Mutating a minibinder against an oxidoreductase domain

The target is a pyruvate/ketoisovalerate oxidoreductase catalytic domain-containing protein from Candidatus Portnoybacteria.

Target sequence: MKVEILLVGEGGQGVQTLGDILAKAAYNDGYWPYSKCGYTPAARGGEVIASVIIADETQIYPLVEKADYIFILSRNESLEFVKNKITEKTRIVSVDAAFPKTIKIKHPIIVKNEDKEIPLNIFMLKIIQKIITVPSTKSVEKAIQDILGKKRVEREKN

Starting binder sequence: MTKEEVVVLLLDAADAIYDEIGDPEIYNRLAVLLIDNFDEYTALDVNTPEEAIKLMRELVAELRKQ

This is the structural model for those sequences.
Amino acid sequence: MKVEILLVGEGGQGVQTLGDILAKAAYNDGYWPYSKCGYTPAARGGEVIASVIIADETQIYPLVEKADYIFILSRNESLEFVKNKITEKTRIVSVDAAFPKTIKIKHPIIVKNEDKEIPLNIFMLKIIQKIITVPSTKSVEKAIQDILGKKRVEREKN
Amino acid sequence: MTKEEVVVLLLDAADAIYDEIGDPEIYNRLAVLLIDNFDEYTALDVNTPEEAIKLMRELVAELRKQ
């Protein structure tokens, strides 16, 4: 079993944290996770793309080659940087429907965050948990507390 | 079937009828409906692509009434 995930957004949206939560939770479930987050320089926020791999065995080259899922918080145009990793099997879920015309996107699913008090990365995490059954919900909750508990997020349950 | 197998089966079935649906907004409402209700659909006796497509057509018919 191997799941290859790209997380797309911008600085300040917690894209790296989202990847870390998924990887931490997968590790706690006994998988071999990989998570790497990259930034591009920009005037404000910049594009951020995180790569997450969850597998039941270690990877010699832990690189997202063909994304199973792409979850987009913002910056849909950043798909240009990963277009060689998009296949006909790639499931794309995005907050925004405005995709670049230079990339043929097959049937993206558009999700709306209607609760403005929920951070965008946590909203997307809930969507991810509904679609991908690994890592488990229990381990995701523990990973959230381990990663965000030291940042005094006790006022935001779950 | 596992919940993950049901998820893939149902989303693939929705994709298979994308052109038949014709309206991207109805397709999206179908996809969100599935995402929000996978636990409920796992309890159904839907085990083949043909059965999943039949279910998708029924759900689309309901969504068109709204």

Every structure and binding outcome here comes from prediction, and none has been measured.

1. Problem: What does V6→K, in helix 1 of the starting binder, do? Solution: Predicted affinity rises, and this variant becomes the running best. Neither valine nor lysine holds a lasting contact with the target, so the contacts do not explain the gain. A charged side chain may simply suit a position away from the interface.

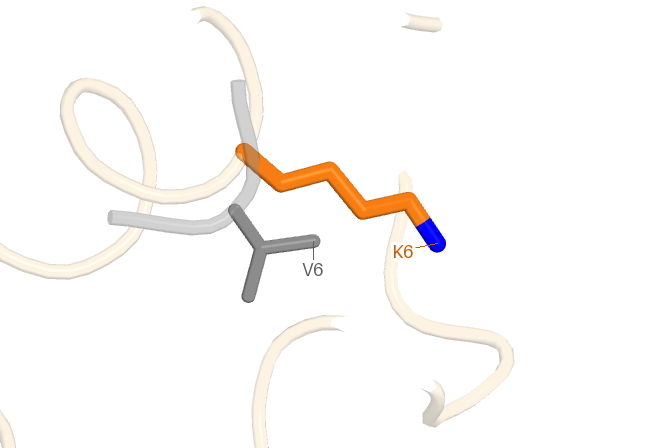
V6→K, with the old side chain gray and the new one orange; target residues, blue in the close-ups, are too distant to appear here. These views use one predicted model apiece and draw its polar contacts as dashes; some don't hold up in repeat predictions, and the text doesn't count them.

2. Problem: How does L11→D, in helix 1, compare with the running best? Solution: Predicted affinity falls sharply, so L11 stays. The leucine rests against target R91, whereas the aspartate variant cannot be placed reliably on the target. Although aspartate could in principle pair with arginine, the position seems to need leucine's nonpolar bulk.

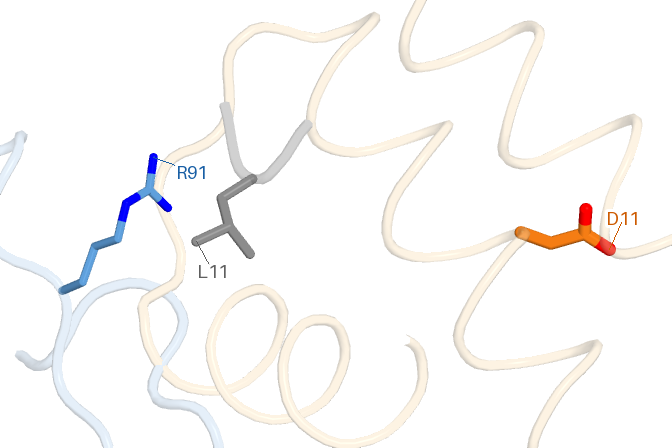
L11→D beside target R91, with the variant overlaid on the earlier design's pose.

3. Problem: What follows from Y18→V in helix 1? Solution: Predicted affinity is essentially unchanged, and the running best keeps Y18. Valine lies against target H107 just as tyrosine does, which suggests that the aromatic ring is dispensable. Other contacts are traded: binder E4, for example, gains a hydrogen bond to target T137 and loses one to T133.

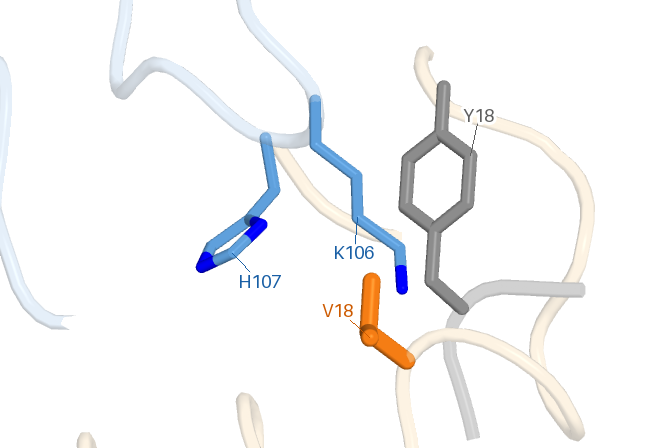
Y18→V with target K106 and H107.

4. Problem: E4→Q swaps an acid for an amide early in helix 1. What is the effect? Solution: The mutation is computed to be strongly favorable and joins the running best. Glutamate touches and hydrogen-bonds to T133, in a target loop. Glutamine keeps a hydrogen bond to that residue and adds bonds to the backbone of target I131 and T133. The likely advantage is that an amide can donate hydrogen bonds to backbone carbonyls, which a carboxylate cannot.

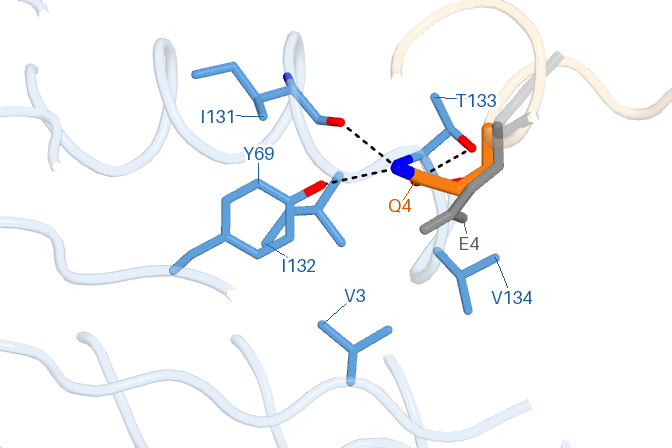
E4→Q with nearby target residues, including I131, I132 and T133.

5. Problem: How does Q4→S + N28→L, spanning helices 1 and 2, fare? Solution: The predicted effect is strongly negative, and neither mutation is kept. In the running best, Q4 bonds to target I131 and T133, and N28 to the backbone of target I110. The variant has no dependable docked arrangement. Serine may be too short, and leucine's side chain cannot hydrogen-bond, but their shares of the loss cannot be separated.

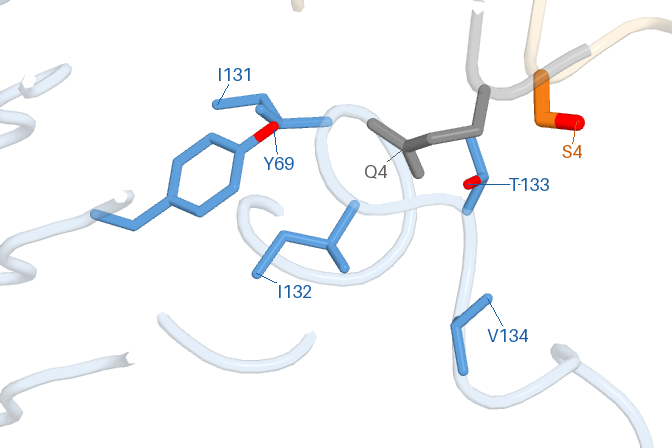
Q4→S with target residues including Y69, I131 and T133.

6. Problem: What happens with D15→N + Y27→R, in helices 1 and 2 respectively? Solution: The pair is expected to reduce affinity greatly and is dropped. Binder D15 forms a salt bridge with target R91 and a hydrogen bond with target H107, against which binder Y27 also lies. The variant's placement is uncertain. Removing a negative charge and adding a positive one near R91 is plausibly costly, though neither mutation is tested alone.

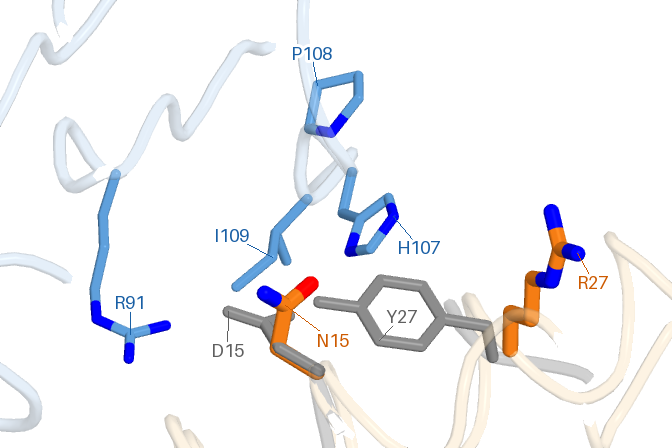
D15→N + Y27→R overlaid on the earlier design's pose, with target R91, H107, P108 and I109.

7. Problem: How does the design respond to V8→K in helix 1? Solution: Predicted affinity falls, and V8 is retained. Valine only grazes target Y69 and R91, and lysine finds no stable partner. Binder Q4, one helical turn away, loses its hydrogen bonds to target I131 and T133, so the cost may be indirect.

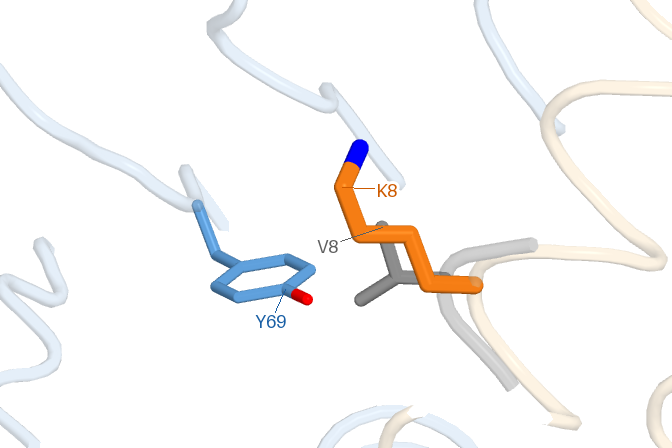
V8→K with target Y69.

8. Problem: N28→Q lengthens a helix 2 amide by one carbon. What results? Solution: It is computed to be strongly unfavorable, so N28 stays. Like asparagine, glutamine touches I110 in a target strand and bonds to its backbone, and it even adds a bond to the backbone of target P108. These contacts do not account for the loss. Perhaps the longer, more flexible side chain fits the gap only at a price.

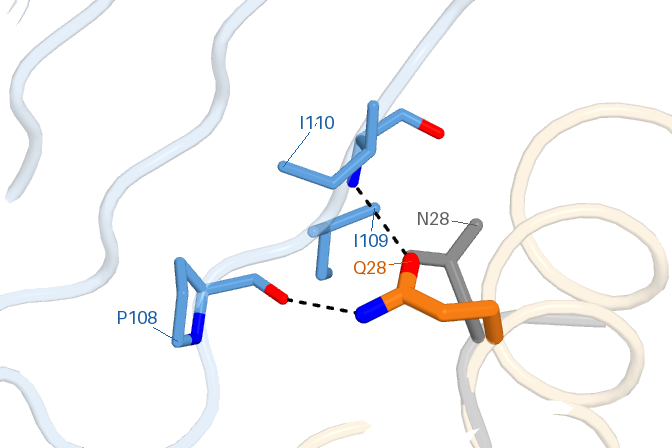
N28→Q with target P108, I109 and I110.

9. Problem: What does N28→V do at the same position? Solution: Predicted affinity drops steeply, and the running best stands. No convincing complex emerges. Valine is close to asparagine in size but lacks the amide that bonds to the backbone of target I110, which suggests that a compact side chain is not enough.

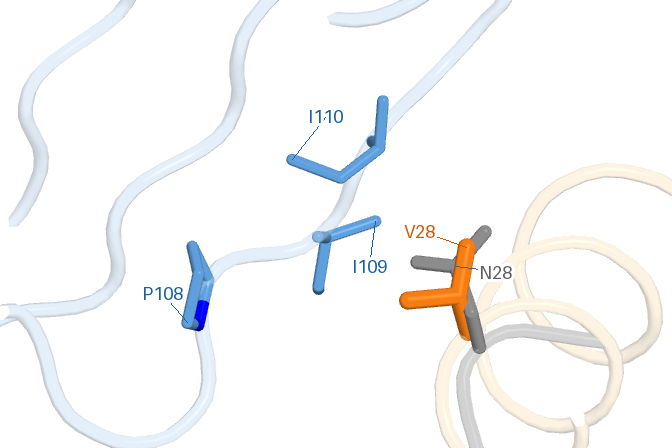
N28→V beside target P108, I109 and I110.

10. Problem: V7→Y + N28→W puts aromatic rings on helices 1 and 2. How does it compare? Solution: The predicted effect is large and negative, and both mutations are discarded. Binder V7 ordinarily touches target I131 while N28 engages target I110, but this variant cannot be positioned with confidence. Crowding is possible, and the loss of asparagine could suffice, so tyrosine cannot be judged separately.

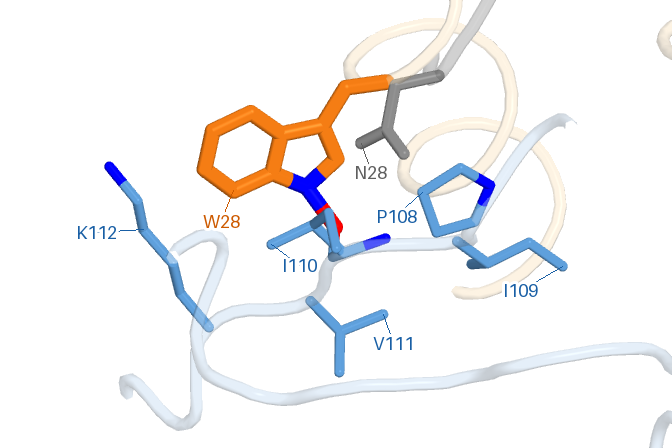
N28→W with target residues P108 through K112.

11. Problem: What is the effect of L11→E in helix 1? Solution: It is expected to reduce affinity severely, and L11 remains. With the leucine that lies against target R91 replaced, the binder has no reliable placement. Glutamate reaches farther than aspartate yet also fares badly, pointing to charge or lost nonpolar surface more than to length.

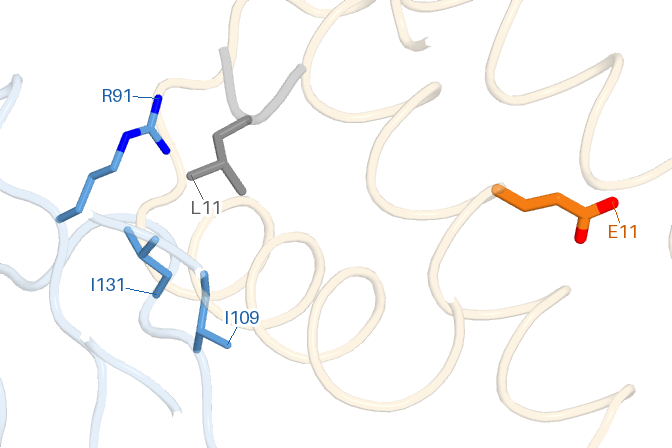
L11→E overlaid on the earlier design's pose, with target R91, I109 and I131.

12. Problem: How does Y18→L + I35→V, in helices 1 and 2, turn out? Solution: Predicted affinity falls a long way, and the pair is set aside. Leucine loses tyrosine's contact with target H107. Binder I35 lies against target I109, K130 and I131, whereas the smaller valine touches I127 and makes a backbone hydrogen bond with K130. Binder Q4 also changes backbone partners. The binder may be seated differently, but neither mutation can be singled out.

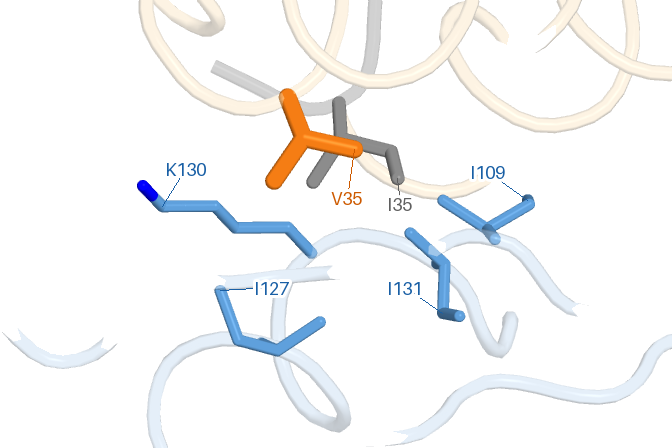
I35→V with target I109, I127, K130 and I131.

13. Problem: How does V7→G + F38→Y, in helices 1 and 2, turn out? Solution: The predicted effect is positive, and both mutations enter the running best. Glycine gives up valine's contact with target I131, and tyrosine touches target K130 where phenylalanine touches both K130 and I131. Meanwhile binder Q4 trades bonds to the backbone of target I131 and T133 for bonds to that of I132 and P135. A better fit along this loop may explain the gain, which belongs to the pair jointly.

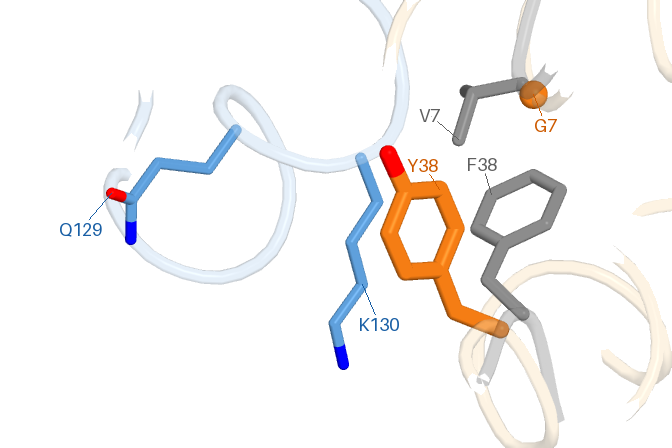
V7→G + F38→Y with target Q129 and K130, the old binder overlaid on the new pose.

14. Problem: What comes of L11→R + D12→Y, at adjacent sites in helix 1? Solution: The pair is computed to be highly unfavorable and is not carried forward. In the running best, L11 touches target I131 and has a backbone hydrogen bond with target R91, while D12 forms a salt bridge with R91. The new arginine instead reaches target I109 and the backbone of K130, and tyrosine holds no lasting contact. Losing the salt bridge and charging a nonpolar site could both contribute.

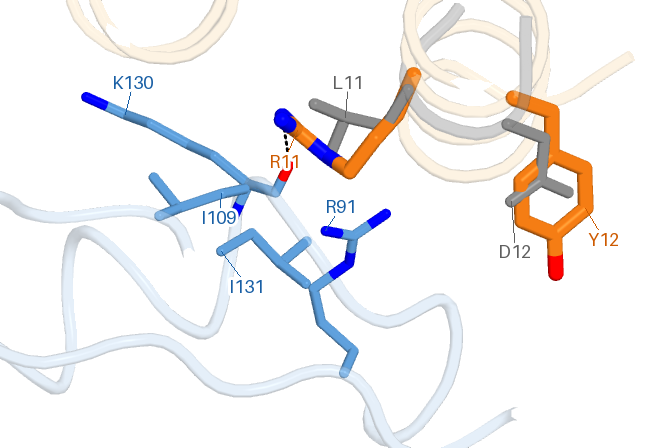
L11→R + D12→Y with target R91, I109, K130 and I131.

15. Problem: V8→I adds one carbon to a helix 1 side chain. What changes? Solution: Predicted affinity falls, so V8 stays. Valine now rests against target T133, and isoleucine touches both T133 and I131. The added contact does not explain the decline. Since lysine is also predicted to be worse than valine, the position may prefer a small side chain.

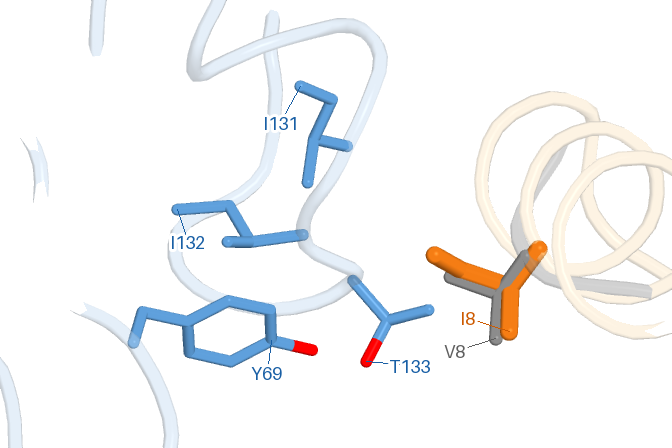
V8→I with target Y69, I131, I132 and T133.

16. Problem: How does N28→I, in helix 2, affect the running best? Solution: The predicted effect is strongly negative, and N28 is kept. The variant yields no trustworthy bound arrangement. Isoleucine, like valine, has no side-chain group that can bond to the backbone of target I110, and nonpolar surface seems to be no substitute.

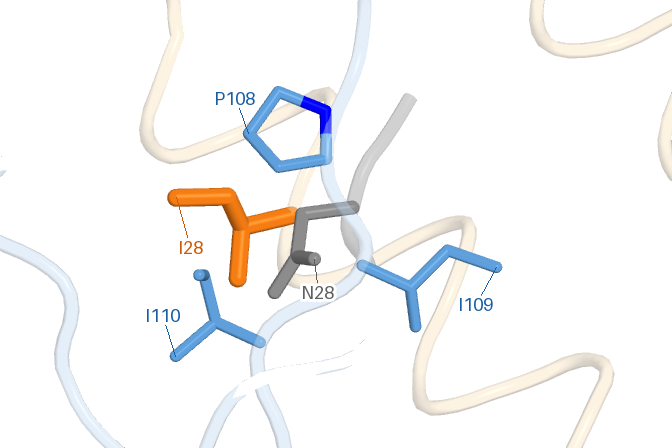
N28→I with target P108, I109 and I110.

17. Problem: Q4→E restores the starting residue at this helix 1 site. What is the result? Solution: It is expected to reduce affinity, and Q4 remains. Glutamine bonds to the backbone of target I132, P135 and T137 and touches T133 and S136. Glutamate manages only the T133 contact and a hydrogen bond to T137. This again suggests that the loop favors a hydrogen-bond donor.

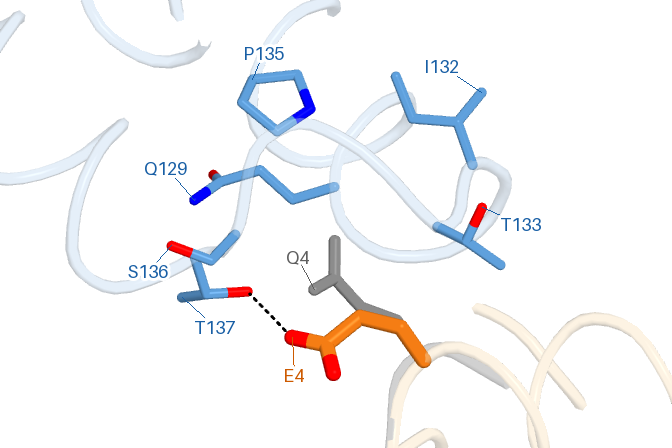
Q4→E with target residues including I132, T133, P135 and T137.

18. Problem: What does I35→L, in helix 2, do? Solution: Predicted affinity holds about level, and the running best keeps I35. Isoleucine touches target I127 and I131, leucine touches K130 and I131, and both make a backbone hydrogen bond with K130. This target helix appears to accept either branching pattern in a nonpolar side chain of this size.

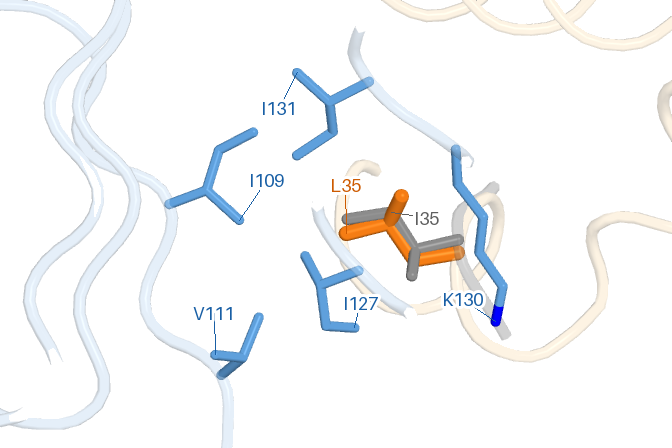
I35→L with target I109, V111, I127, K130 and I131.

The best design overall is variant 13, which carries E4→Q + V6→K + V7→G + F38→Y. Its predicted affinity is far above that of the start, and its interface is modelled with confidence.

Final binder sequence: MTKQEKGVLLLDAADAIYDEIGDPEIYNRLAVLLIDNYDEYTALDVNTPEEAIKLMRELVAELRKQ

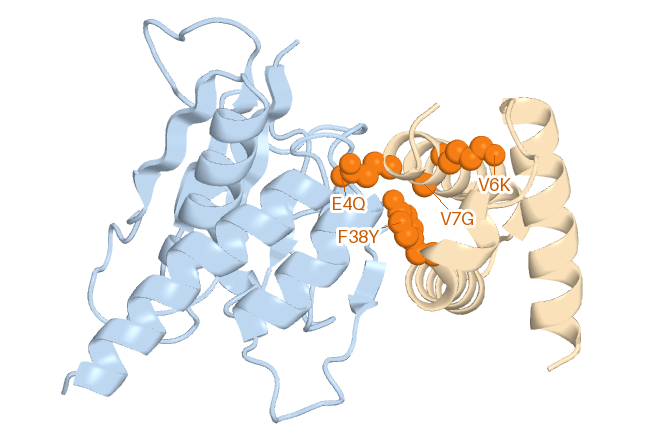
The whole final complex, with the target pale blue, the binder pale orange and the side chains that differ from the start as orange spheres.

The predictions favor a binder that meets the target's backbone with well-placed amides. Binder position 4 prefers glutamine to glutamate for bonding along target I132 to T137. Position 28 calls for asparagine against target I110: glutamine, valine and isoleucine each cause a large predicted loss on their own.

Nonpolar contact comes from binder L11 against target I131, A31 against target I109, and isoleucine or leucine at 35 against the target helix bearing K130 and I131. Binder D12 and D15 pair with target R91, and binder Y18 and Y27 rest on target H107, with valine serving about as well at 18. Support for D12, D15 and Y27 is less direct, because each is changed only in a double mutation. The predictions also favor lysine at binder position 6, and glycine at 7 together with tyrosine at 38.

On this evidence, avoid acids at binder positions 4 and 11, lysine or isoleucine at 8, and replacements for N28, and be wary of removing the negative charges that face target R91. An extra modelled contact does not by itself mean higher predicted affinity.